# Reading the surface of a DUF4160 domain with a nanobody

The surface covered by this nanobody is a mix of greasy and charged. At its center is the end of a helix, lined with hydrophobic and aromatic side chains. A histidine follows just past the helix, and nearby loops add two acidic residues and the start of the chain. The target is a DUF4160 domain-containing protein from Pseudomonadota, and the binder is a single-domain antibody that meets it with all three CDR loops.

Target sequence: MPKLYEYFGLIIMFYANEHEPVHVHGKIQDRESRAEIIVINGVVSEIRYTAVGGRAPLHLNEMHYFEEITRARADDIIAKWIDFFVLHKHITPERITRRLK

Starting nanobody sequence: QVQLVESGGGSVQAGGSLRLSCAASGSTDSRSVMGWYRQAPGKQRELVAAITRGMLTVYADFVKGRFTISRDNAKNTVYLQMNSLKPEDTAVYYCKASRYINIDDGTYETYWGQGTQVTVSS

Here is the predicted structure of the unmutated complex.
């Protein structure tokens, strides 16, 4: 599974599913959430967060961090998704040490 | 097994238009990414445009809004509308379809068409 970011203990990554909408998972220990990035006419319009079946949900503070990175990097996530699933390029993870608020 | 059949290539004068088509036949995953690449003599094959089943598109920088990729999922057909053609667009254009077999080890399968020649004269 390609990692995209490490952000305050969260691992942000793609799963093995090319299905749209574009989605990423935020994981820490045994906890996990999914974000679906909705693109309309080439522009990010919405990010939807969902539970992952069989996984404990992110704690509240972890969910806030997940929302921060997905909002701040939505365009980059789309670009990386294209690079990986369309162009079959390797993704180099980025470690983010500053709060993205 | 997947077969890709391109059509619509040909010769035009600079400023002209062409519309390429690529029909996929055989067993295709509905999640397959499809696109167009081109190769001029002595150059490497390069991406022109690609489109997902959900209509997310990517274009090479040199396209500059002159080409439009589109897709009919019911027909498993991808199209490239090429407007404002320039002599530097002269190349063999290849249709590509691809998907991952195993995302964890990076194994993927790729299918290429035979190519269709596009020639743009000044």
């Amino acid at each position: 599974m390609p990692k995209l970011y490490e952000y305050f203990g969260l691992i942000i990554m793609f799963y093995a599913n090319e299905h749209e909408p574009v989605h990423v998972h935020g994981k820490i220990q045994d906890r996990e959430s999914r974000a679906e990035i909705i693109v309309i006419n080439g522009v990010v319009s919405e990010i939807r967060y969902t539970a992952v079946g069989g996984r404990a949900p992110l704690h509240l503070n972890e969910m806030h961090y997940f929302e921060e990175i997905t909002r701040a990097r939505a365009d980059d996530i789309i670009a990386k998704w294209i690079d990986f699933f369309v162009l079959h390029k390797h993704i180099t993870p980025e470690r983010i040490t500053r709060r993205l608020k | 097994q997947v077969q890709l059949v391109e059509s619509g290539g040909g010769s035009v004068q600079a400023g002209g238009s062409l519309r390429l088509s690529c029909a996929a036949s055989g067993s295709t995953d509905s999640r397959s990414v499809m696109g167009w690449y081109r190769q001029a003599p002595g150059k490497q094959r390069e991406l022109v445009a690609a489109i997902t089943r959900g209509m997310l598109t990517v274009y090479a920088d040199f396209v500059k809004g002159r080409f439009t990729i589109s897709r009919d999922n019911a027909k498993n057909t991808v199209y490239l509308q090429m407007n404002s053609l320039k002599p530097e667009d002269t190349a063999v254009y290849y249709c590509k379809a691809s998907r991952y077999i195993n995302i964890d080890d990076g194994t993927y399968e790729t299918y290429w068409g035979q190519g269709t020649q596009v020639t743009v004269s000044s």

Residues are numbered sequentially along each chain. Structures and binding effects alike were computed, the latter from how a model rated each interface; nothing was measured.

In the starting model, the binder's Val33 in CDR1 rested against the target's Val86. Leu56 and Val58 in CDR2 covered the target's Ile82, with Leu56 also touching Trp81. In CDR3, Tyr100 and Ile103 lay against the target's Phe84 and Phe85, while Ser98, Tyr100 and Tyr108 gathered around its His88. Each design below was compared with the parent sequence, meaning the best one so far.

## The rim: Asp104, Gly54, Tyr108 and position 58

The first design was D104E, in CDR3. The calculation saw essentially no difference, and the parent sequence stayed as it was. The binder's Asp104 had hydrogen-bonded through its side chain to the backbone of the target's Met1. Glu104 kept the negative charge but only grazed Met1, and the neighboring Ile103 lost its contact with the target's Pro2. The longer acid probably offered nothing that made up for the lost bond, yet losing it carried no clear predicted cost.

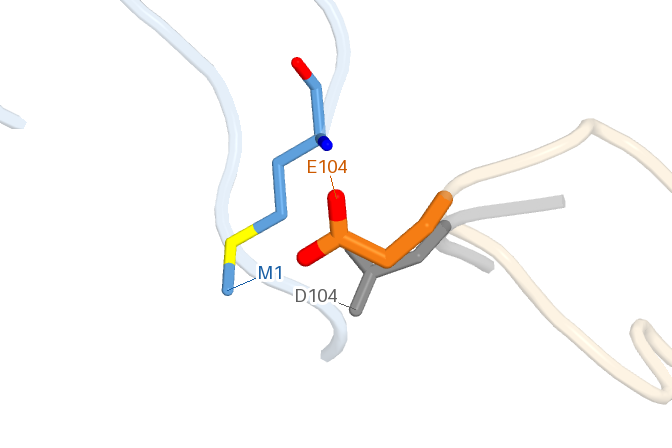
D104E in close-up beside the target's Met1, with the old side chain in gray, the new one in orange and the target in blue. Dashes in these pictures mark polar contacts in a single prediction; a bond that most other predictions lack is treated as absent in the text.

Next came G54K, in CDR2. Predicted affinity was about level, so Gly54 was kept. The glycine had only skirted the target's Glu20. Lys54 lay against that residue and hydrogen-bonded to it through its own backbone. A positive side chain near an acid is a sensible pairing, but here the added contact brought no predicted gain.

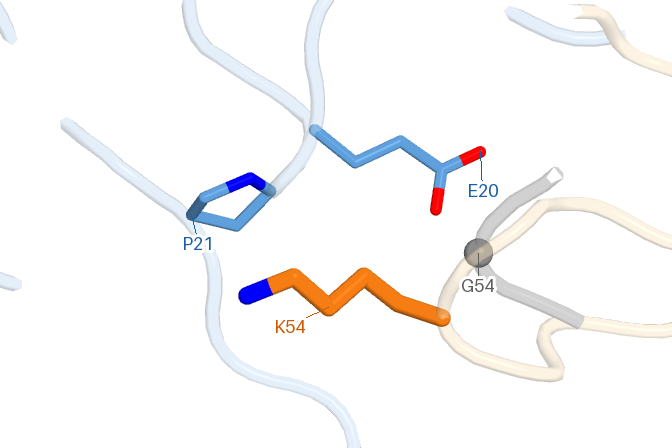
G54K in close-up, with the target's Glu20 and Pro21.

The third design, Y108L, changed a CDR3 residue that leaned on the target's His88. It too was rated about the same as its parent sequence, and Tyr108 remained. Leu108 still rested against His88, though Ser98 lost its packing there, Tyr100 lost its hydrogen bond to the same histidine, and Ile103 moved off Pro2. The surviving hydrophobic contact may have offset those losses.

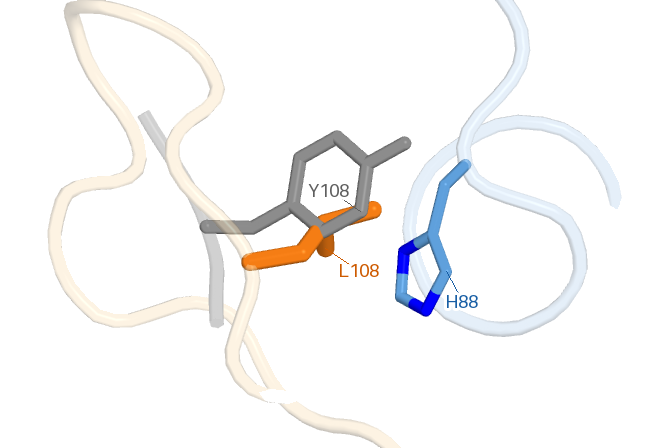
Y108L in close-up, with the target's His88.

V58T followed, in CDR2. This swap was favored by the calculation, and Thr58 became part of the parent sequence. Valine and threonine are close in size, and both sat against the target's Ile82. The only listed change elsewhere was a loss: Thr52 no longer touched Trp81. The contacts therefore don't explain the gain. They show only that a slightly more polar side chain was accepted beside Ile82.

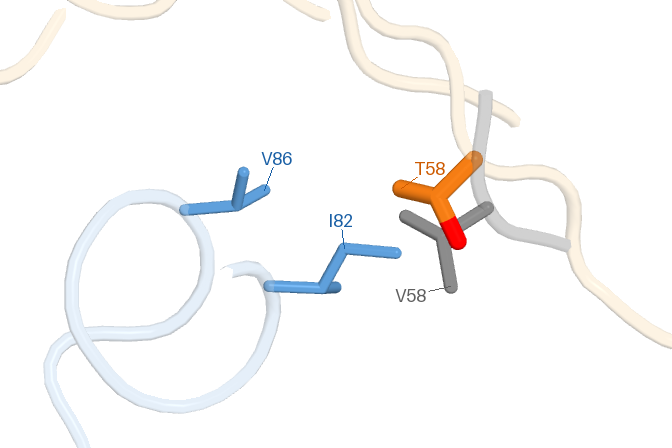
V58T in close-up, with the target's Ile82 and Val86.

## CDR3 around Phe84 and His88

Y100L tested the busiest CDR3 residue, and it was predicted to bind worse. Tyr100 had hydrogen-bonded through its side chain to the backbone of Phe84 and to His88, while packing against Phe84, Phe85 and His88. Leu100 kept none of this, leaving only a hydrogen bond from its own backbone to the target's Glu18. Tyr108 picked up a bond to the backbone of Phe84, and Ile103 reached the target's Tyr15, but the design still fell short. Leucine is hydrophobic but has neither an aromatic ring nor a hydroxyl, which likely accounts for much of the loss.

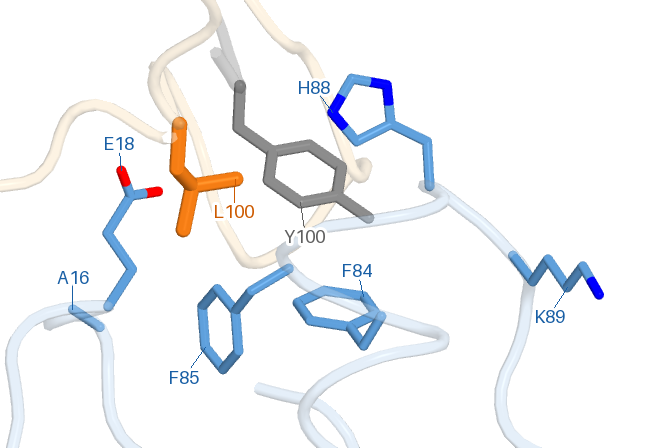
Y100L in close-up, with the target's Ala16, Glu18, Phe84, Phe85, His88 and Lys89.

The next design returned to position 108 with Y108Q. This one was computed to be unfavorable, and Tyr108 stayed. The tyrosine had rested against His88, whereas the model could not place Gln108 reliably against the target at all. A polar, flexible side chain probably gave up the contact that both tyrosine and leucine had been able to make.

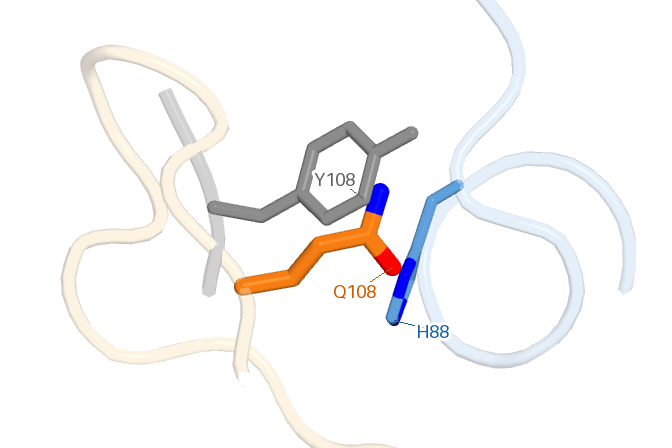
Y108Q in close-up, with the target's His88.

## CDR1 across from Val86

Two neighboring CDR1 residues changed together in S32G + V33S. The pair was predicted to bind better, and both swaps were carried forward. Ser32 had packed against and hydrogen-bonded to the target's Glu18; Gly32 made no lasting contact. Ser33 still touched Val86, as Val33 had. Elsewhere, the binder's framework residue Leu47 gained a contact with the target's Leu87, Gly54 formed a backbone hydrogen bond to Glu20, and Leu56 shifted from Trp81 toward Val39. Asp104 lost its bond to Met1. Smaller side chains in CDR1 may have let the loops settle differently, but this design can't say which of the two swaps mattered.

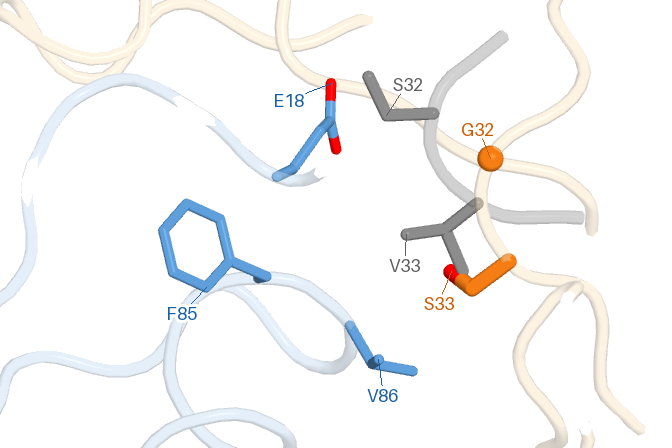
S32G + V33S in close-up, with the target's Glu18, Phe85 and Val86.

S33W + Y100R then put a large aromatic residue in CDR1 and a positive charge in CDR3. Predicted affinity was much lower, and neither swap was kept. Trp33 still lay against Val86. Arg100 formed a salt bridge with Glu18, but Tyr100's contacts with Phe84, Phe85 and His88 disappeared, along with its bond to the backbone of Phe84. Ser98 also let go of His88, and Ile103 of Phe85. The new charge pairing evidently did not compensate for the whole set of changes, though the blame can't be divided between the two swaps.

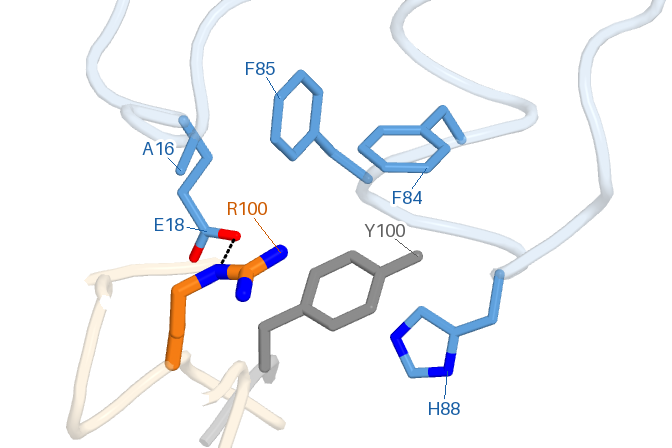
Y100R in close-up, with the target's Ala16, Glu18, Phe84, Phe85 and His88.

## CDR2 and CDR1 over the hydrophobic patch

L56M exchanged one hydrophobic CDR2 side chain for another. It was disfavored by the calculation, so Leu56 stayed. In the parent sequence the leucine sat against the target's Val39 and Ile78, two hydrophobic residues. Met56 turned to Glu20 and Val22 instead. Trading a fully hydrophobic setting for one that included an acid is a plausible reason for the drop.

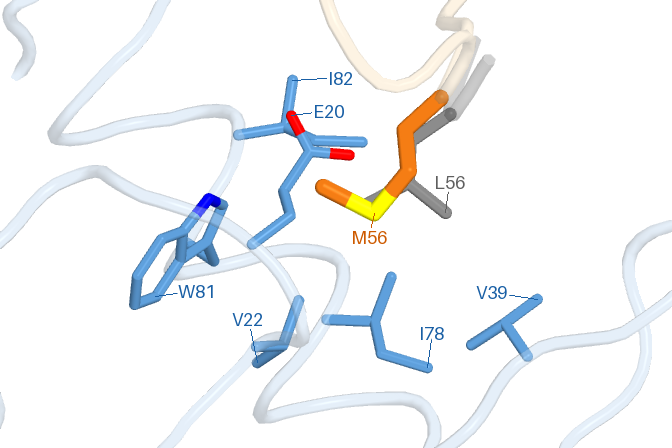
L56M in close-up, with the target's Glu20, Val22, Val39, Ile78, Trp81 and Ile82.

Back in CDR1, S33I placed a bulkier hydrophobic residue opposite Val86. The result was a worse predicted fit, and Ser33 remained. Ile33 touched Val86 just as serine had, while Ser98 lost its packing against His88. Greasy against greasy looks sound on paper, but the extra hydrophobic bulk seems not to have suited this spot.

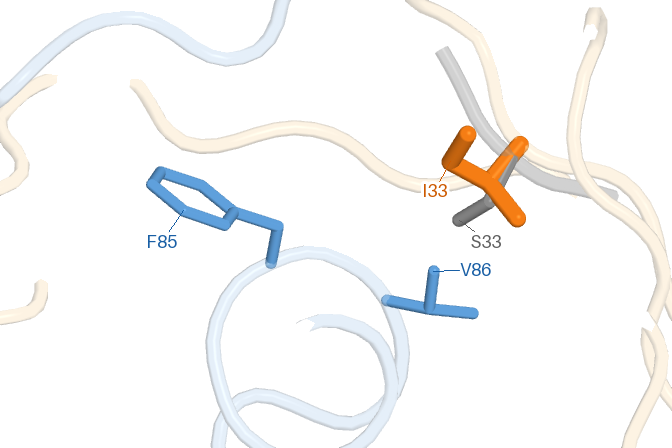
S33I in close-up, with the target's Phe85 and Val86.

S33Q tried a longer side chain that was still polar. Here the calculation found no real change, and the parent sequence was left alone. Gln33 also rested against Val86, with no other contact changes listed. Since glutamine is much larger than serine, size alone probably doesn't decide what this position accepts; polarity may matter too.

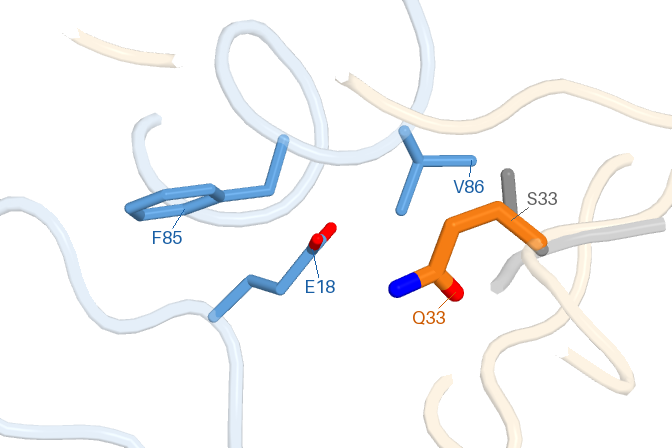
S33Q in close-up, with the target's Glu18, Phe85 and Val86.

R53Y replaced a positively charged CDR2 residue with an aromatic one. The swap was computed to be favorable, and Tyr53 joined the parent sequence. Neither side chain did more than brush against Glu20. Further away, Tyr100 gained packing against Glu18 but lost it against Phe84, Ser98 moved off His88, and Ile103 off Met1. With contacts lost as well as gained, the listed interface gives no clear reason for the improvement.

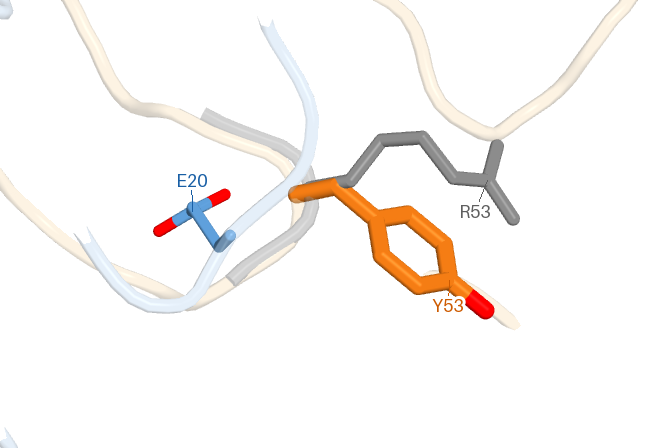
R53Y in close-up, with the target's Glu20.

## CDR1 and the CDR2 turn

S33F brought an aromatic ring to position 33, this time with no partner swap. It was predicted to bind far worse, and serine was retained. Phe33 actually touched more of the target than Ser33 had, reaching Glu18 and Trp81 as well as Val86. Ser98 regained His88, and both Tyr100 and Ile103 packed against Phe84, while Tyr100 left Glu18. More contact did not mean a better prediction, and a large hydrophobic ring appears poorly suited to this position.

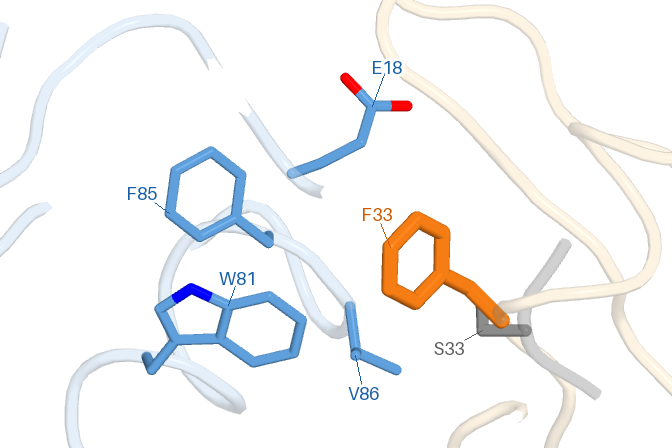
S33F in close-up, with the target's Glu18, Trp81, Phe85 and Val86.

G54I + D104E combined a CDR2 swap with the acid exchange seen earlier. The pair was computed to be unfavorable, and both original residues stayed. Gly54 had made a backbone hydrogen bond to Glu20; Ile54 packed against Glu20 and Pro21 without it. Thr52 lost its own hydrogen bond to Glu20, Leu47 its contact with Leu87, and Tyr100 its contact with Glu18. New contacts from Arg31 and Tyr53 to the target's His19, and from Leu56 to Ile82, did not rescue the design. Glu104 merely grazed Met1, where Asp104 had grazed Ala16. A hydrophobic side chain is a poor match for an acid, which may have contributed, but the two swaps weren't separated here.

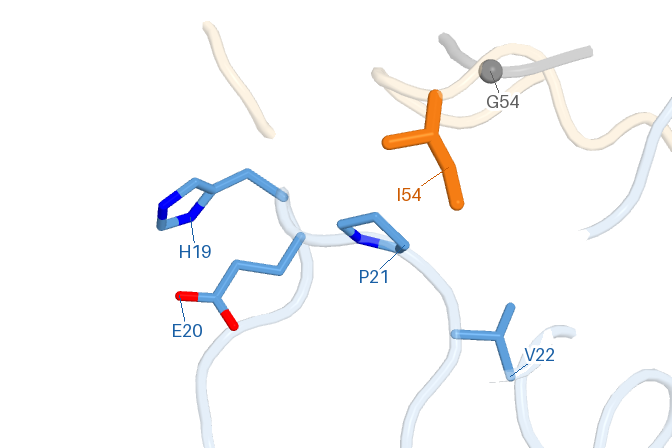
G54I in close-up, with the target's His19, Glu20, Pro21 and Val22.

## CDR3 revisited

Y100L was tried again, now in the updated parent sequence. Once more, predicted affinity was lower, and Tyr100 was kept. The tyrosine had packed against Glu18, Phe85 and His88, with side-chain hydrogen bonds to His88 and to the backbone of Phe84. Leu100 just skimmed Glu18, and Ile103 lost Phe85. As before, leucine could not replace the tyrosine's polar bonds, a likely reason for the loss in both settings.

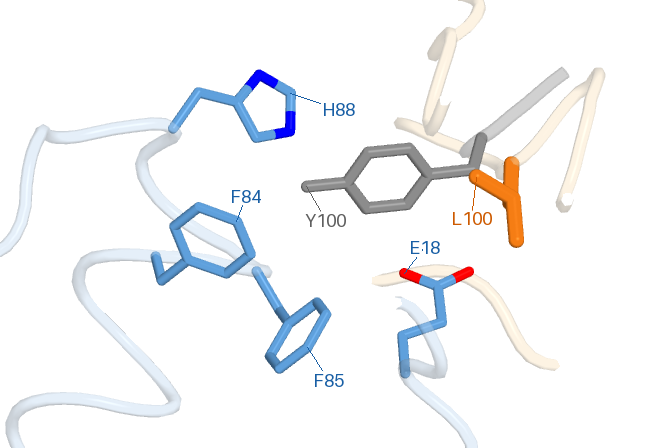
Y100L in the updated parent sequence, with the target's Glu18, Phe84, Phe85 and His88.

G106R + Y108F altered two more CDR3 positions. Together they were predicted to bind worse, and neither was adopted. Gly106 had made no steady contact, whereas Arg106 hydrogen-bonded to the backbone of His88 and packed against the target's His90. Phe108 kept its place against His88, and Ile103 gained Met1 and Glu18, but Tyr100 lost its hydrogen bond to His88. That loss may have counted against the design, though the pair leaves each swap's share unknown.

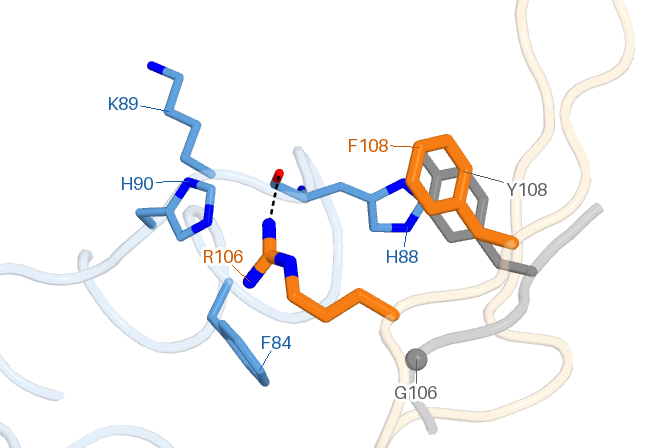
G106R + Y108F in close-up, with the target's Phe84, His88, Lys89 and His90.

Y108F was then tested by itself. It was still disfavored by the calculation, so Tyr108 stayed. Phe108 rested against His88 as the tyrosine had, while Tyr100 exchanged its contact with Glu18 for one with Phe84. Phenylalanine lacks tyrosine's hydroxyl, but no bond from that group to the target was listed in the parent sequence, so the contacts leave the drop unexplained.

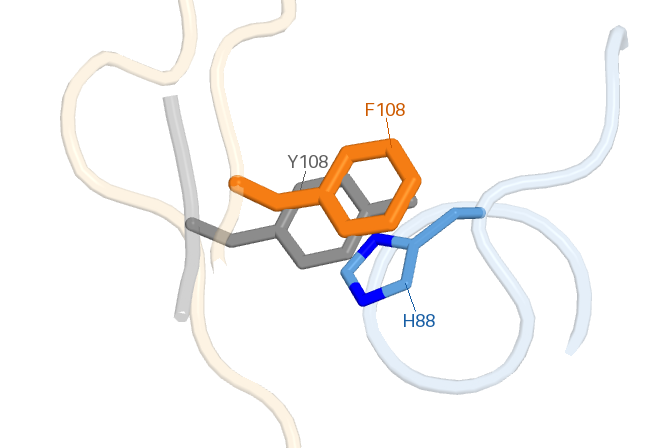
Y108F in close-up, with the target's His88.

The best design overall was therefore the parent sequence carrying S32G, V33S, R53Y and V58T. Its predicted affinity was far higher than the starting sequence's, with moderate confidence in the modelled interface.

Final nanobody sequence: QVQLVESGGGSVQAGGSLRLSCAASGSTDSRGSMGWYRQAPGKQRELVAAITYGMLTTYADFVKGRFTISRDNAKNTVYLQMNSLKPEDTAVYYCKASRYINIDDGTYETYWGQGTQVTVSS

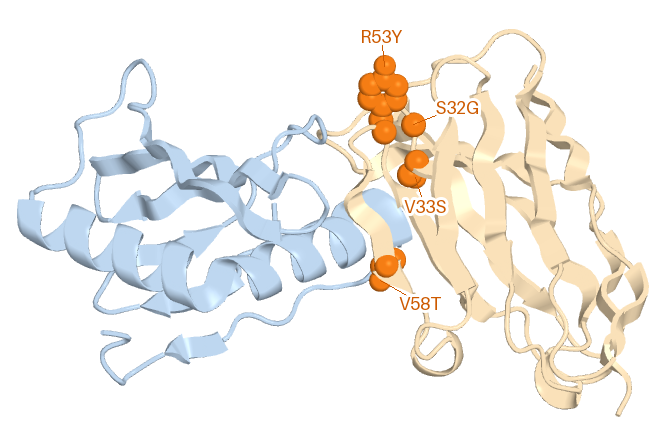
The whole final complex, with the target in pale blue, the binder in pale orange and the side chains that differ from the start as orange spheres.

## What this target wants from a binder

The predictions favor a tyrosine at binder position 100, where it can pack near the target's Phe85 and His88 and hydrogen-bond to His88 and the backbone of Phe84. Leucine was worse in both settings tried. Arginine found a salt bridge with Glu18, but it was tested only alongside S33W, in a design that did far worse.

Position 108 calls for contact with His88, though contact alone was not enough. Leucine matched tyrosine in the starting sequence, glutamine lost the contact and fared worse, and phenylalanine kept it yet was disfavored later on. Tyrosine is the safest choice on this evidence.

Opposite Val86, the predictions favor a polar residue at position 33. Serine and glutamine were about equal, isoleucine was worse and phenylalanine far worse. Tryptophan also appeared in a much poorer design, but only together with Y100R. Serine's original gain came with S32G, so its own share is unknown.

In CDR2, leucine at 56 suited the hydrophobic pocket formed by Val39 and Ile78 better than methionine did. Threonine at 58 and tyrosine at 53 were both favored, for reasons the contacts don't reveal. Glycine at 54 served well near Glu20: lysine brought no gain, and isoleucine appeared only in a worse pair.

The broader caution is to avoid filling space for its own sake. On this surface, extra hydrophobic bulk in CDR1 and a new salt bridge in CDR3 both added contacts in designs that were predicted to bind far worse.